Fitting a minibinder to a Bacteroidota peroxiredoxin

How does a small protein hold a surface that mixes oily side chains, charged groups and exposed backbone? It has to cover the nonpolar patches while giving polar groups something in exchange for the water they lose. That is the problem posed by our target, a peroxiredoxin from Bacteroidota.

Here is the target sequence: MKRLMIIALSILQLSAFAQGGKNTFTITGKYGEFNAPVKAYLDYTLNGKDITDSVILKNGAFKFTGTATSSPVSAELSFDTKGVGRDKSLERGTVILEPGKIMVAIKEGSSFDGLEVTGTPMNNDYTEFNNLVDESLAKMSPGDKAFMEGKSNQQNTPDFEDKLEEFKKRYSKLTNEAYAKFVRTHPDSDLALNLMSKLAYDGEYAEVKSLFDGFSDRIKKSTKGINFAKTLLQMKATAIGQTAPDFELADTEGKSVKLSSFKGKYVLLDFWASWCGPCRAENPNLLRIYNKFKDQNFTVVGVSLDKPEAKNLWLAAIKNDGLPWLQLSDLKAWDSTAAKLYGVSAIPQNFLIDPNGKIVGKTLVGKGLEHKLIEMIGQPSH

And here is the starting minibinder, 64 residues long: MSIKLKPLKLQKELSGRNTGFIVKDGDNYIFVPLFDVSGESAAILKDKDPKKVNEKFKKFLERF

Backbone model:
Amino acid sequence: MKRLMIIALSILQLSAFAQGGKNTFTITGKYGEFNAPVKAYLDYTLNGKDITDSVILKNGAFKFTGTATSSPVSAELSFDTKGVGRDKSLERGTVILEPGKIMVAIKEGSSFDGLEVTGTPMNNDYTEFNNLVDESLAKMSPGDKAFMEGKSNQQNTPDFEDKLEEFKKRYSKLTNEAYAKFVRTHPDSDLALNLMSKLAYDGEYAEVKSLFDGFSDRIKKSTKGINFAKTLLQMKATAIGQTAPDFELADTEGKSVKLSSFKGKYVLLDFWASWCGPCRAENPNLLRIYNKFKDQNFTVVGVSLDKPEAKNLWLAAIKNDGLPWLQLSDLKAWDSTAAKLYGVSAIPQNFLIDPNGKIVGKTLVGKGLEHKLIEMIGQPSH
Amino acid sequence: MSIKLKPLKLQKELSGRNTGFIVKDGDNYIFVPLFDVSGESAAILKDKDPKKVNEKFKKFLERF
């Protein structure tokens, strides 16, 4: 852009305000030819505080300037050219606030279809990652596209839950392919390392290990890389076919219970917490499945990642969700002995353990859990 | 609506289900929607308070 010229004068002014500009970001872009009152909005969280910055578009042009932190923050850039309300507008996308000149282009010209954000390393990577996701999702079958675009009342069909489960599997396969392709081709990318948590959540050990081994030494030796390597070791120890690691935790009344005391039964070991919205949303389904199979040598053992000060919230959640099975916790949140032993860094997470103490399933939700139990135990007679 | 956003509309329409998972990221929690396609969760569904993460996700779904 301009700049280098008014350089002597601009540098004097920037030196007075910007302190050398080493951690300064600029975001520059153009969206159509819009003018006042249309604004660009930049939203992010810094030091626990939510920040909104805004500028009026001038013949579509906008610019933000600010200071990046040592650990770059993700921001949301948004527009409301249709007047639907800023919070409801779909004209938005992600910008990573890292030092340098960040350039924003609106995909598809006059019709908003996402951002292309370039000019700095993580933004270049993020744009390439999103292009890979677009490419992978373009492979979606016409039937899956129709299911995805279906109306809300399709939930009332008898086959909906089975169709949803199969759609979830195919969708996750497509997105995981894009994630994996990006990781393989970007061995020195911090963004690629951040994507590993999703791949690890529902991925198999051998594939996740292969991806992690491909990272540079810089990434592997980073704090996040070291922590992921620990998670990866625990994924190996809890892979399907492994003996379930034993532990001893207190129940809701303080009585110690060993996981191994359940040998002879199928056990779903369920990691959750009272504060975990997705966990609470799955509990009614888990209760339905528990009631369906409980008389066929099957039980659930809950492990809560609540903190000590949230014990009452844990007990209230058990009561309010109507959970009739054994509940355990050492009230250490993510430092839980059981969570560390099983490599749990995301919840809800579960492990299906057979009567011999072998892990036979992981990350089983919805119809996936029911199908697995039918496979292992058979159909309930009732 | 782009192909990346349409799955999130389906997720909103799964009334009574708050599907997805919550990941620990240092001192923060990130809500990962069931159909997270662009890493949008890392930008806006993140907080040190896990209860606020749930609130951010509910607000996020209101867009769709």

All the structures and binding effects here are computed, and it would take experiments to confirm them.

The binder's first helix lies against target residues including Leu137, Met148, Phe167 and Tyr171. Its first strand makes backbone hydrogen bonds with target Ser345 and Ile347, next to a patch formed by Trp275 and Pro278. Each mutant is made from the best design so far, which we call the parent sequence, and is compared with it.

We begin with p.Pro7Arg, after which predicted affinity stands about level with that of the parent sequence. Binder Pro7, in the first helix, rests against target Met148 and Tyr171. Arginine keeps both and reaches Leu137, plausibly using its long hydrocarbon stem. Nearby contacts are reshuffled, and binder Lys4 loses its salt bridge to target Asp134, so gains and losses may cancel. Proline stays.

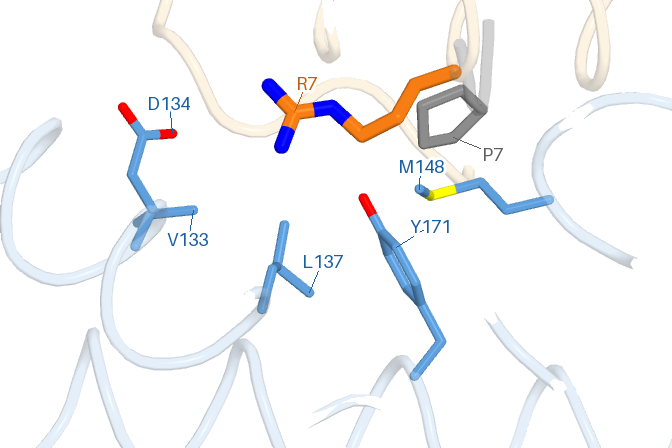
The p.Pro7Arg edit, with the old side chain gray, the new one orange, and target Val133, Asp134, Leu137, Met148 and Tyr171 blue. Each close-up shows one of several predicted models, with close polar atoms joined by dashes; only those that persist from model to model count as bonds in the text.

Introduced together into the parent sequence, p.Leu14Phe and p.Asn54Met produce a large predicted loss in binding. Binder Leu14, in the first helix, fits against target Phe160 and Leu164, while Asn54, in the third, hydrogen-bonds to the backbone of target Trp275 and Gly277. The mutant cannot be placed reliably on the target. Phenylalanine may be too bulky, and methionine lacks asparagine's hydrogen-bonding amide, but we cannot separate the two effects. Neither edit is kept.

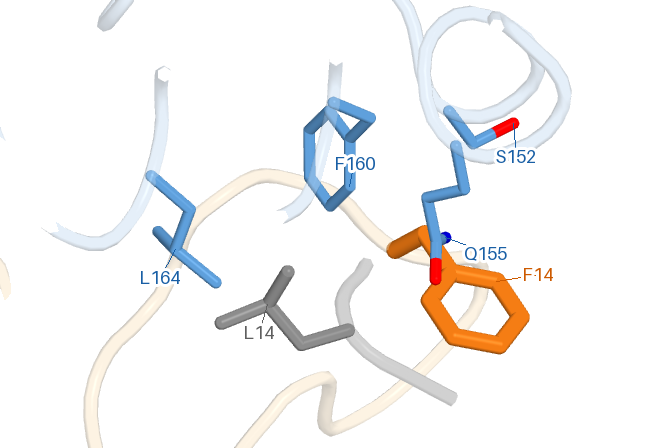
The p.Leu14Phe edit, superimposed on the earlier design's pose, with target Ser152, Gln155, Phe160 and Leu164.

After p.Asp25Glu, modelled binding of the target remains comparable. In the binder's first strand, either acid forms a salt bridge with target Lys224, suggesting that the flexible lysine accommodates an extra methylene. We keep aspartate.

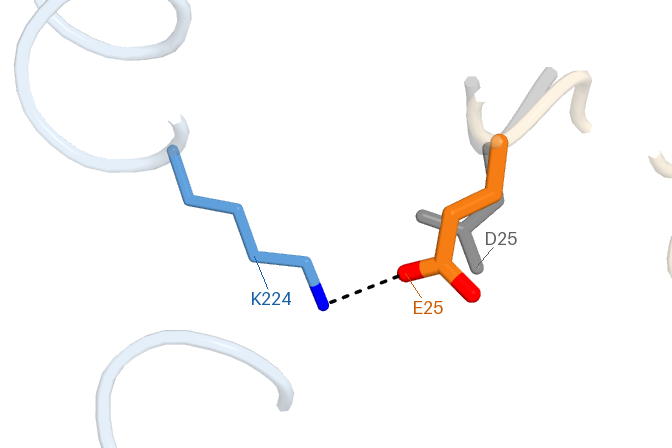
The p.Asp25Glu edit beside target Lys224.

Benchmarked against the parent sequence, the p.Phe31Met mutant ranks about equally for predicted binding. This second-strand position touches target Pro278 with either side chain, so the contact seems to need nonpolar surface more than an aromatic ring. Phenylalanine remains.

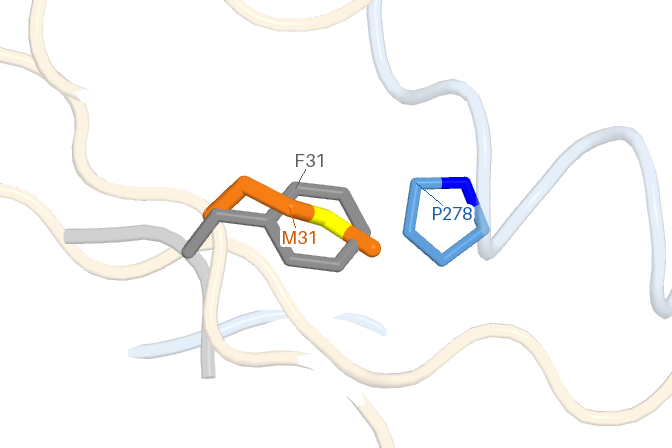
The p.Phe31Met edit beside target Pro278.

With p.Glu13Pro and p.Asp36Glu, computed binding moves sharply downward from the parent sequence. Binder Glu13 makes a backbone hydrogen bond with target Gln155, whereas proline has no lasting target contact. Binder loop residue 36 only grazes the target, at Tyr179 and Lys198 before and at Tyr171 and Tyr179 after. The binder shifts, bringing its Leu8 onto the target but breaking its Lys4 salt bridge. Proline lacks an amide hydrogen and may distort this part of the first helix, although it is not tested alone. Both edits are dropped.

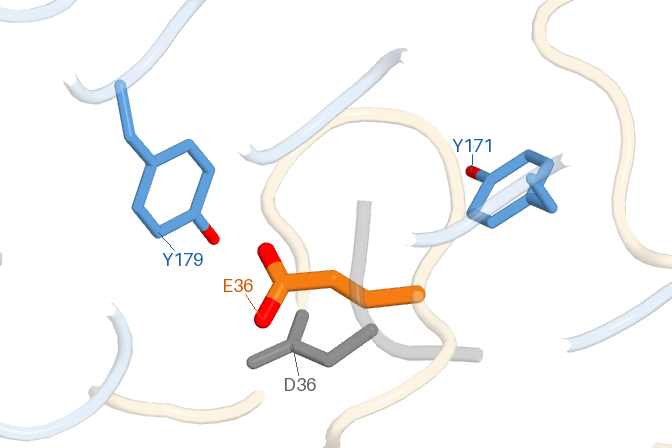
The p.Asp36Glu edit with target Tyr171 and Tyr179.

Predicted affinity after p.Ser2Arg and p.Ile3Val stands far below that of the parent sequence. Binder Ser2, just ahead of the first helix, hardly reaches target Asp113, while arginine forms a salt bridge with target Asp134. Binder Ile3 leans on target Leu137, while the shorter valine finds no stable partner. The pose changes, and binder Lys4 loses Asp134, so the new salt bridge merely replaces an old one. Lost packing, competition for that acid, or both could explain the result. We keep neither edit.

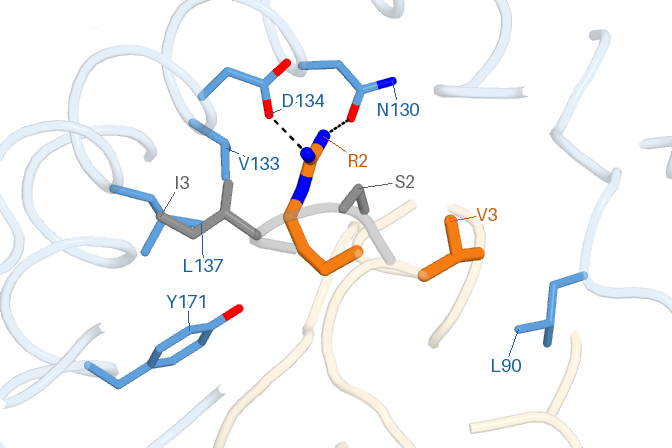
The p.Ser2Arg and p.Ile3Val edits, with the old binder overlaid on the new pose, near target Leu90, Asn130, Val133, Asp134, Leu137 and Tyr171.

Introduced into the parent sequence, p.Phe21Tyr produces a predicted gain in binding. Both rings, projecting from the binder's first strand, sit against target Tyr201 and Ala346. Elsewhere, binder Val37 picks up target Val133. No hydrogen bond from the added hydroxyl to the target appears, so the local contacts do not explain the gain. This mutant becomes the parent sequence.

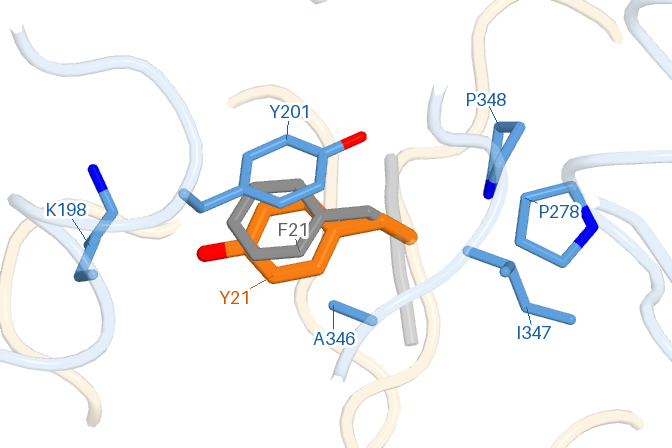
The p.Phe21Tyr edit among target Lys198, Tyr201, Pro278, Ala346, Ile347 and Pro348.

After p.Glu40Ala and p.Ala43Ser, both in the second helix, binding is expected to remain comparable. Binder Glu40 only brushes target Thr94, Tyr126 and Asn130, and alanine still brushes Tyr126. Binder residue 43 meets target Ser74 as either alanine or serine. Little changes at the interface, and the parent sequence stands.

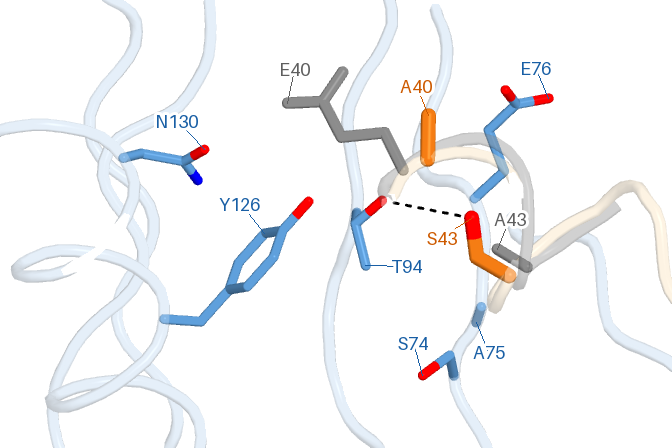
The p.Glu40Ala and p.Ala43Ser edits with target Ser74, Ala75, Glu76, Thr94, Tyr126 and Asn130.

Set against the parent sequence, the p.Ile22Leu mutant ranks far lower for predicted binding. Binder Ile22, in the first strand, covers target Trp275 and Pro278 and shares a backbone hydrogen bond with Ile347. Leucine retains all of that and also touches target Cys276, although the distant bond between binder Glu13 and target Gln155 disappears. These contacts hardly account for so large a loss. Perhaps isoleucine's branch at the beta carbon, which generally suits strands, supports the local shape better. Isoleucine stays.

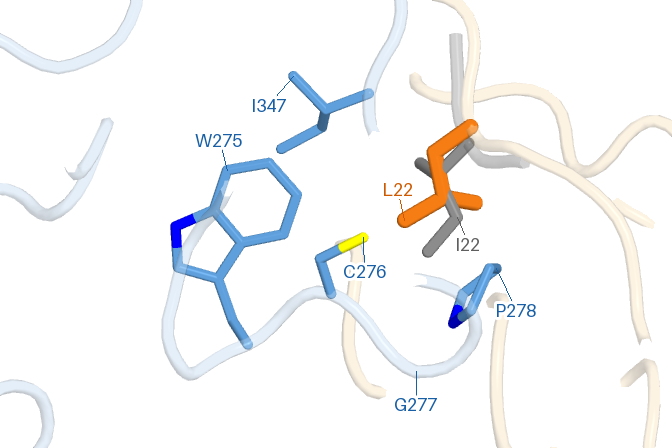
The p.Ile22Leu edit with target Trp275, Cys276, Gly277, Pro278 and Ile347.

According to the model, p.Ala43Pro moves binding neither clearly up nor down. Alanine in the binder's second helix touches target Ser74, and proline extends this to Ala75 and Glu76. Binder Gly39 and Glu40 gain hydrogen bonds to target Tyr179 and Ser74, respectively, while binder Asn18 loses one to target Lys168. Added contacts need not improve a prediction, and we retain alanine.

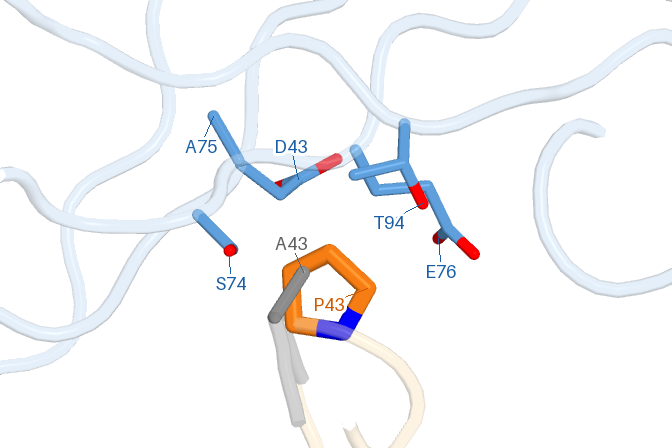
The p.Ala43Pro edit with target Asp43, Ser74, Ala75, Glu76 and Thr94.

Computed affinity after p.Pro7Leu and p.Gly39Leu stands above that of the parent sequence. Binder Leu7 keeps proline's contacts with target Met148 and Tyr171 and adds Leu137 and Phe167. In the loop before the second helix, binder Gly39 only skims target Tyr179, whereas leucine settles against target Leu195. Some neighboring contacts are traded as well. Both leucines plausibly bury more nonpolar surface, but neither can take the credit alone. Both join Tyr21 in the new parent sequence.

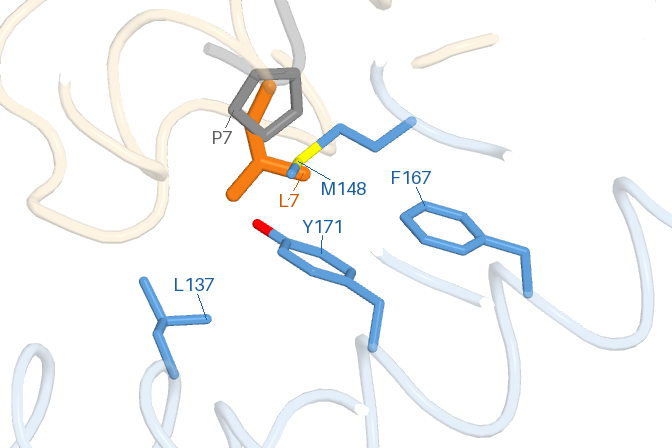
The p.Pro7Leu edit among target Leu137, Met148, Phe167 and Tyr171.

Introduced into that parent sequence, p.Leu7Gln and p.Pro50Tyr produce a large loss in modelled binding. Glutamine touches and hydrogen-bonds to target Tyr171 but gives up Leu137, Met148 and Phe167. Binder residue 50, in the third helix, contacts target Trp275 either way. Binder Lys4 also loses its salt bridge, and binder Tyr29 its hydrogen bond to target Trp334. Glutamine may bring polarity into an oily patch without the longer stem that arginine offered, though the bulky tyrosine could also contribute. Both edits are discarded.

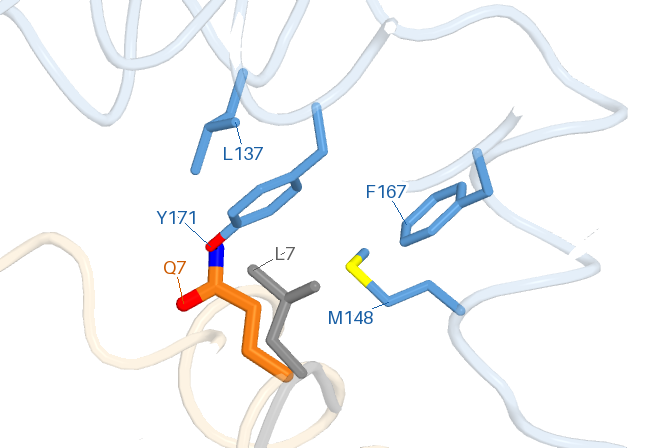
The p.Leu7Gln edit among target Leu137, Met148, Phe167 and Tyr171.

After p.Glu13Asn and p.Val23Leu, predicted binding deteriorates severely. In the parent sequence, binder Glu13 has its backbone hydrogen bond with target Gln155, and binder Val23 lies against target Ala346. No dependable pose emerges for the mutant, so its contacts are unknown. Asparagine is a poorer helix former than glutamate, and leucine removes a beta branch from the strand; either might matter. Neither goes forward.

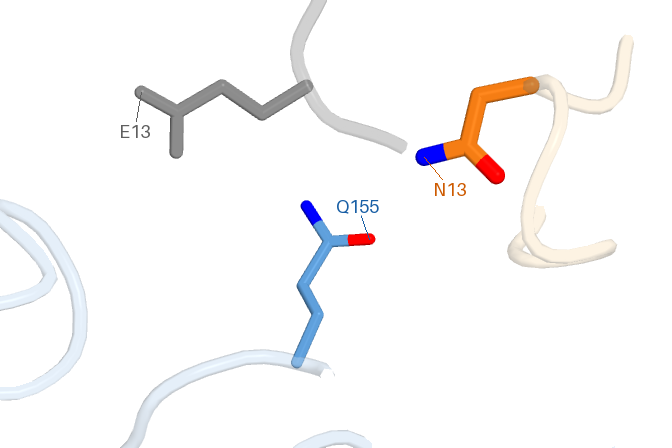
The p.Glu13Asn edit, superimposed on the earlier design's pose, beside target Gln155.

Compared with the parent sequence, the p.Val37Thr mutant ranks about equally for computed binding. Binder Val37, in a loop, nestles among target Val133, Leu137, Tyr171 and Thr175, with a backbone hydrogen bond to Tyr179. The similarly shaped but more polar threonine keeps only Tyr171. A new salt bridge from binder Asp36 to target Lys198 may compensate. We stay with valine.

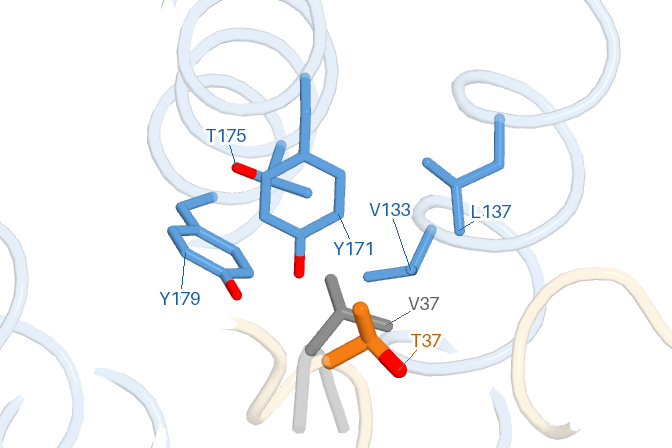
The p.Val37Thr edit with target Val133, Leu137, Tyr171, Thr175 and Tyr179.

With p.Leu34Ile and p.Lys48Pro, modelled binding moves little in either direction. Both binder loop positions keep their packing partners, target Lys168 and Gly48 respectively, but residue 34 loses its backbone hydrogen bond to target Tyr171. Binder Val37 also sheds contacts, perhaps offset by salt bridges from binder Asp25 and Asp36 to target Lys224 and Lys198. The parent sequence is unchanged.

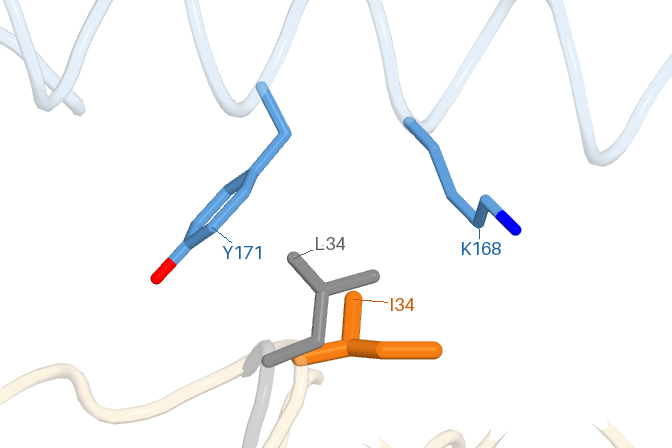
The p.Leu34Ile edit with target Lys168 and Tyr171.

The best design overall therefore carries p.Pro7Leu, p.Phe21Tyr and p.Gly39Leu, and is predicted to bind better than the starting minibinder.

Its sequence is: MSIKLKLLKLQKELSGRNTGYIVKDGDNYIFVPLFDVSLESAAILKDKDPKKVNEKFKKFLERF

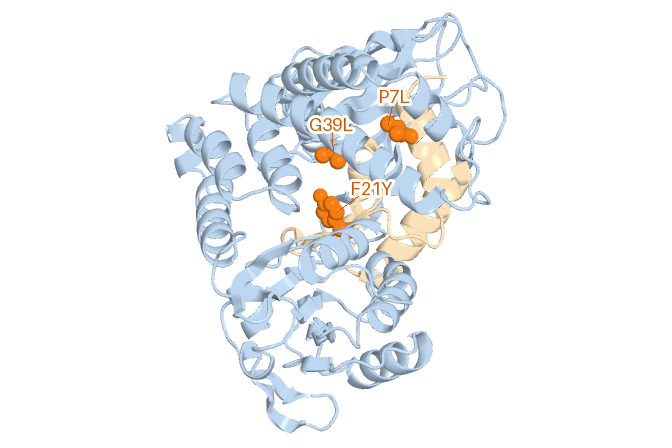
The whole final complex, with the target pale blue, the binder pale orange, and side chains that differ from the start as orange spheres.

So what does this target want? The predictions favor nonpolar coverage of its helices, with leucines at binder positions 7 and 39, supported as a pair, alongside the retained Ile3 and Leu14. On the binder's first strand they favor tyrosine over phenylalanine at 21 and, strongly, isoleucine over leucine at 22, each shown by a single edit. The favored design also keeps the backbone pairing through binder residues 22 and 24, the Lys4 salt bridge and the Asn54 hydrogen bonds.

Binder positions 25, 31, 34, 37, 40, 43 and 48 accept the substitutions tried with no clear predicted benefit. The remaining cautions are inferences from paired edits: avoid shortening binder Ile3, placing glutamine at 7, weakening the helix at 13, enlarging Leu14, removing the beta branch at 23 or giving up the amide at 54. Here the predictions favor extending nonpolar contact while preserving the helix and strand that present it.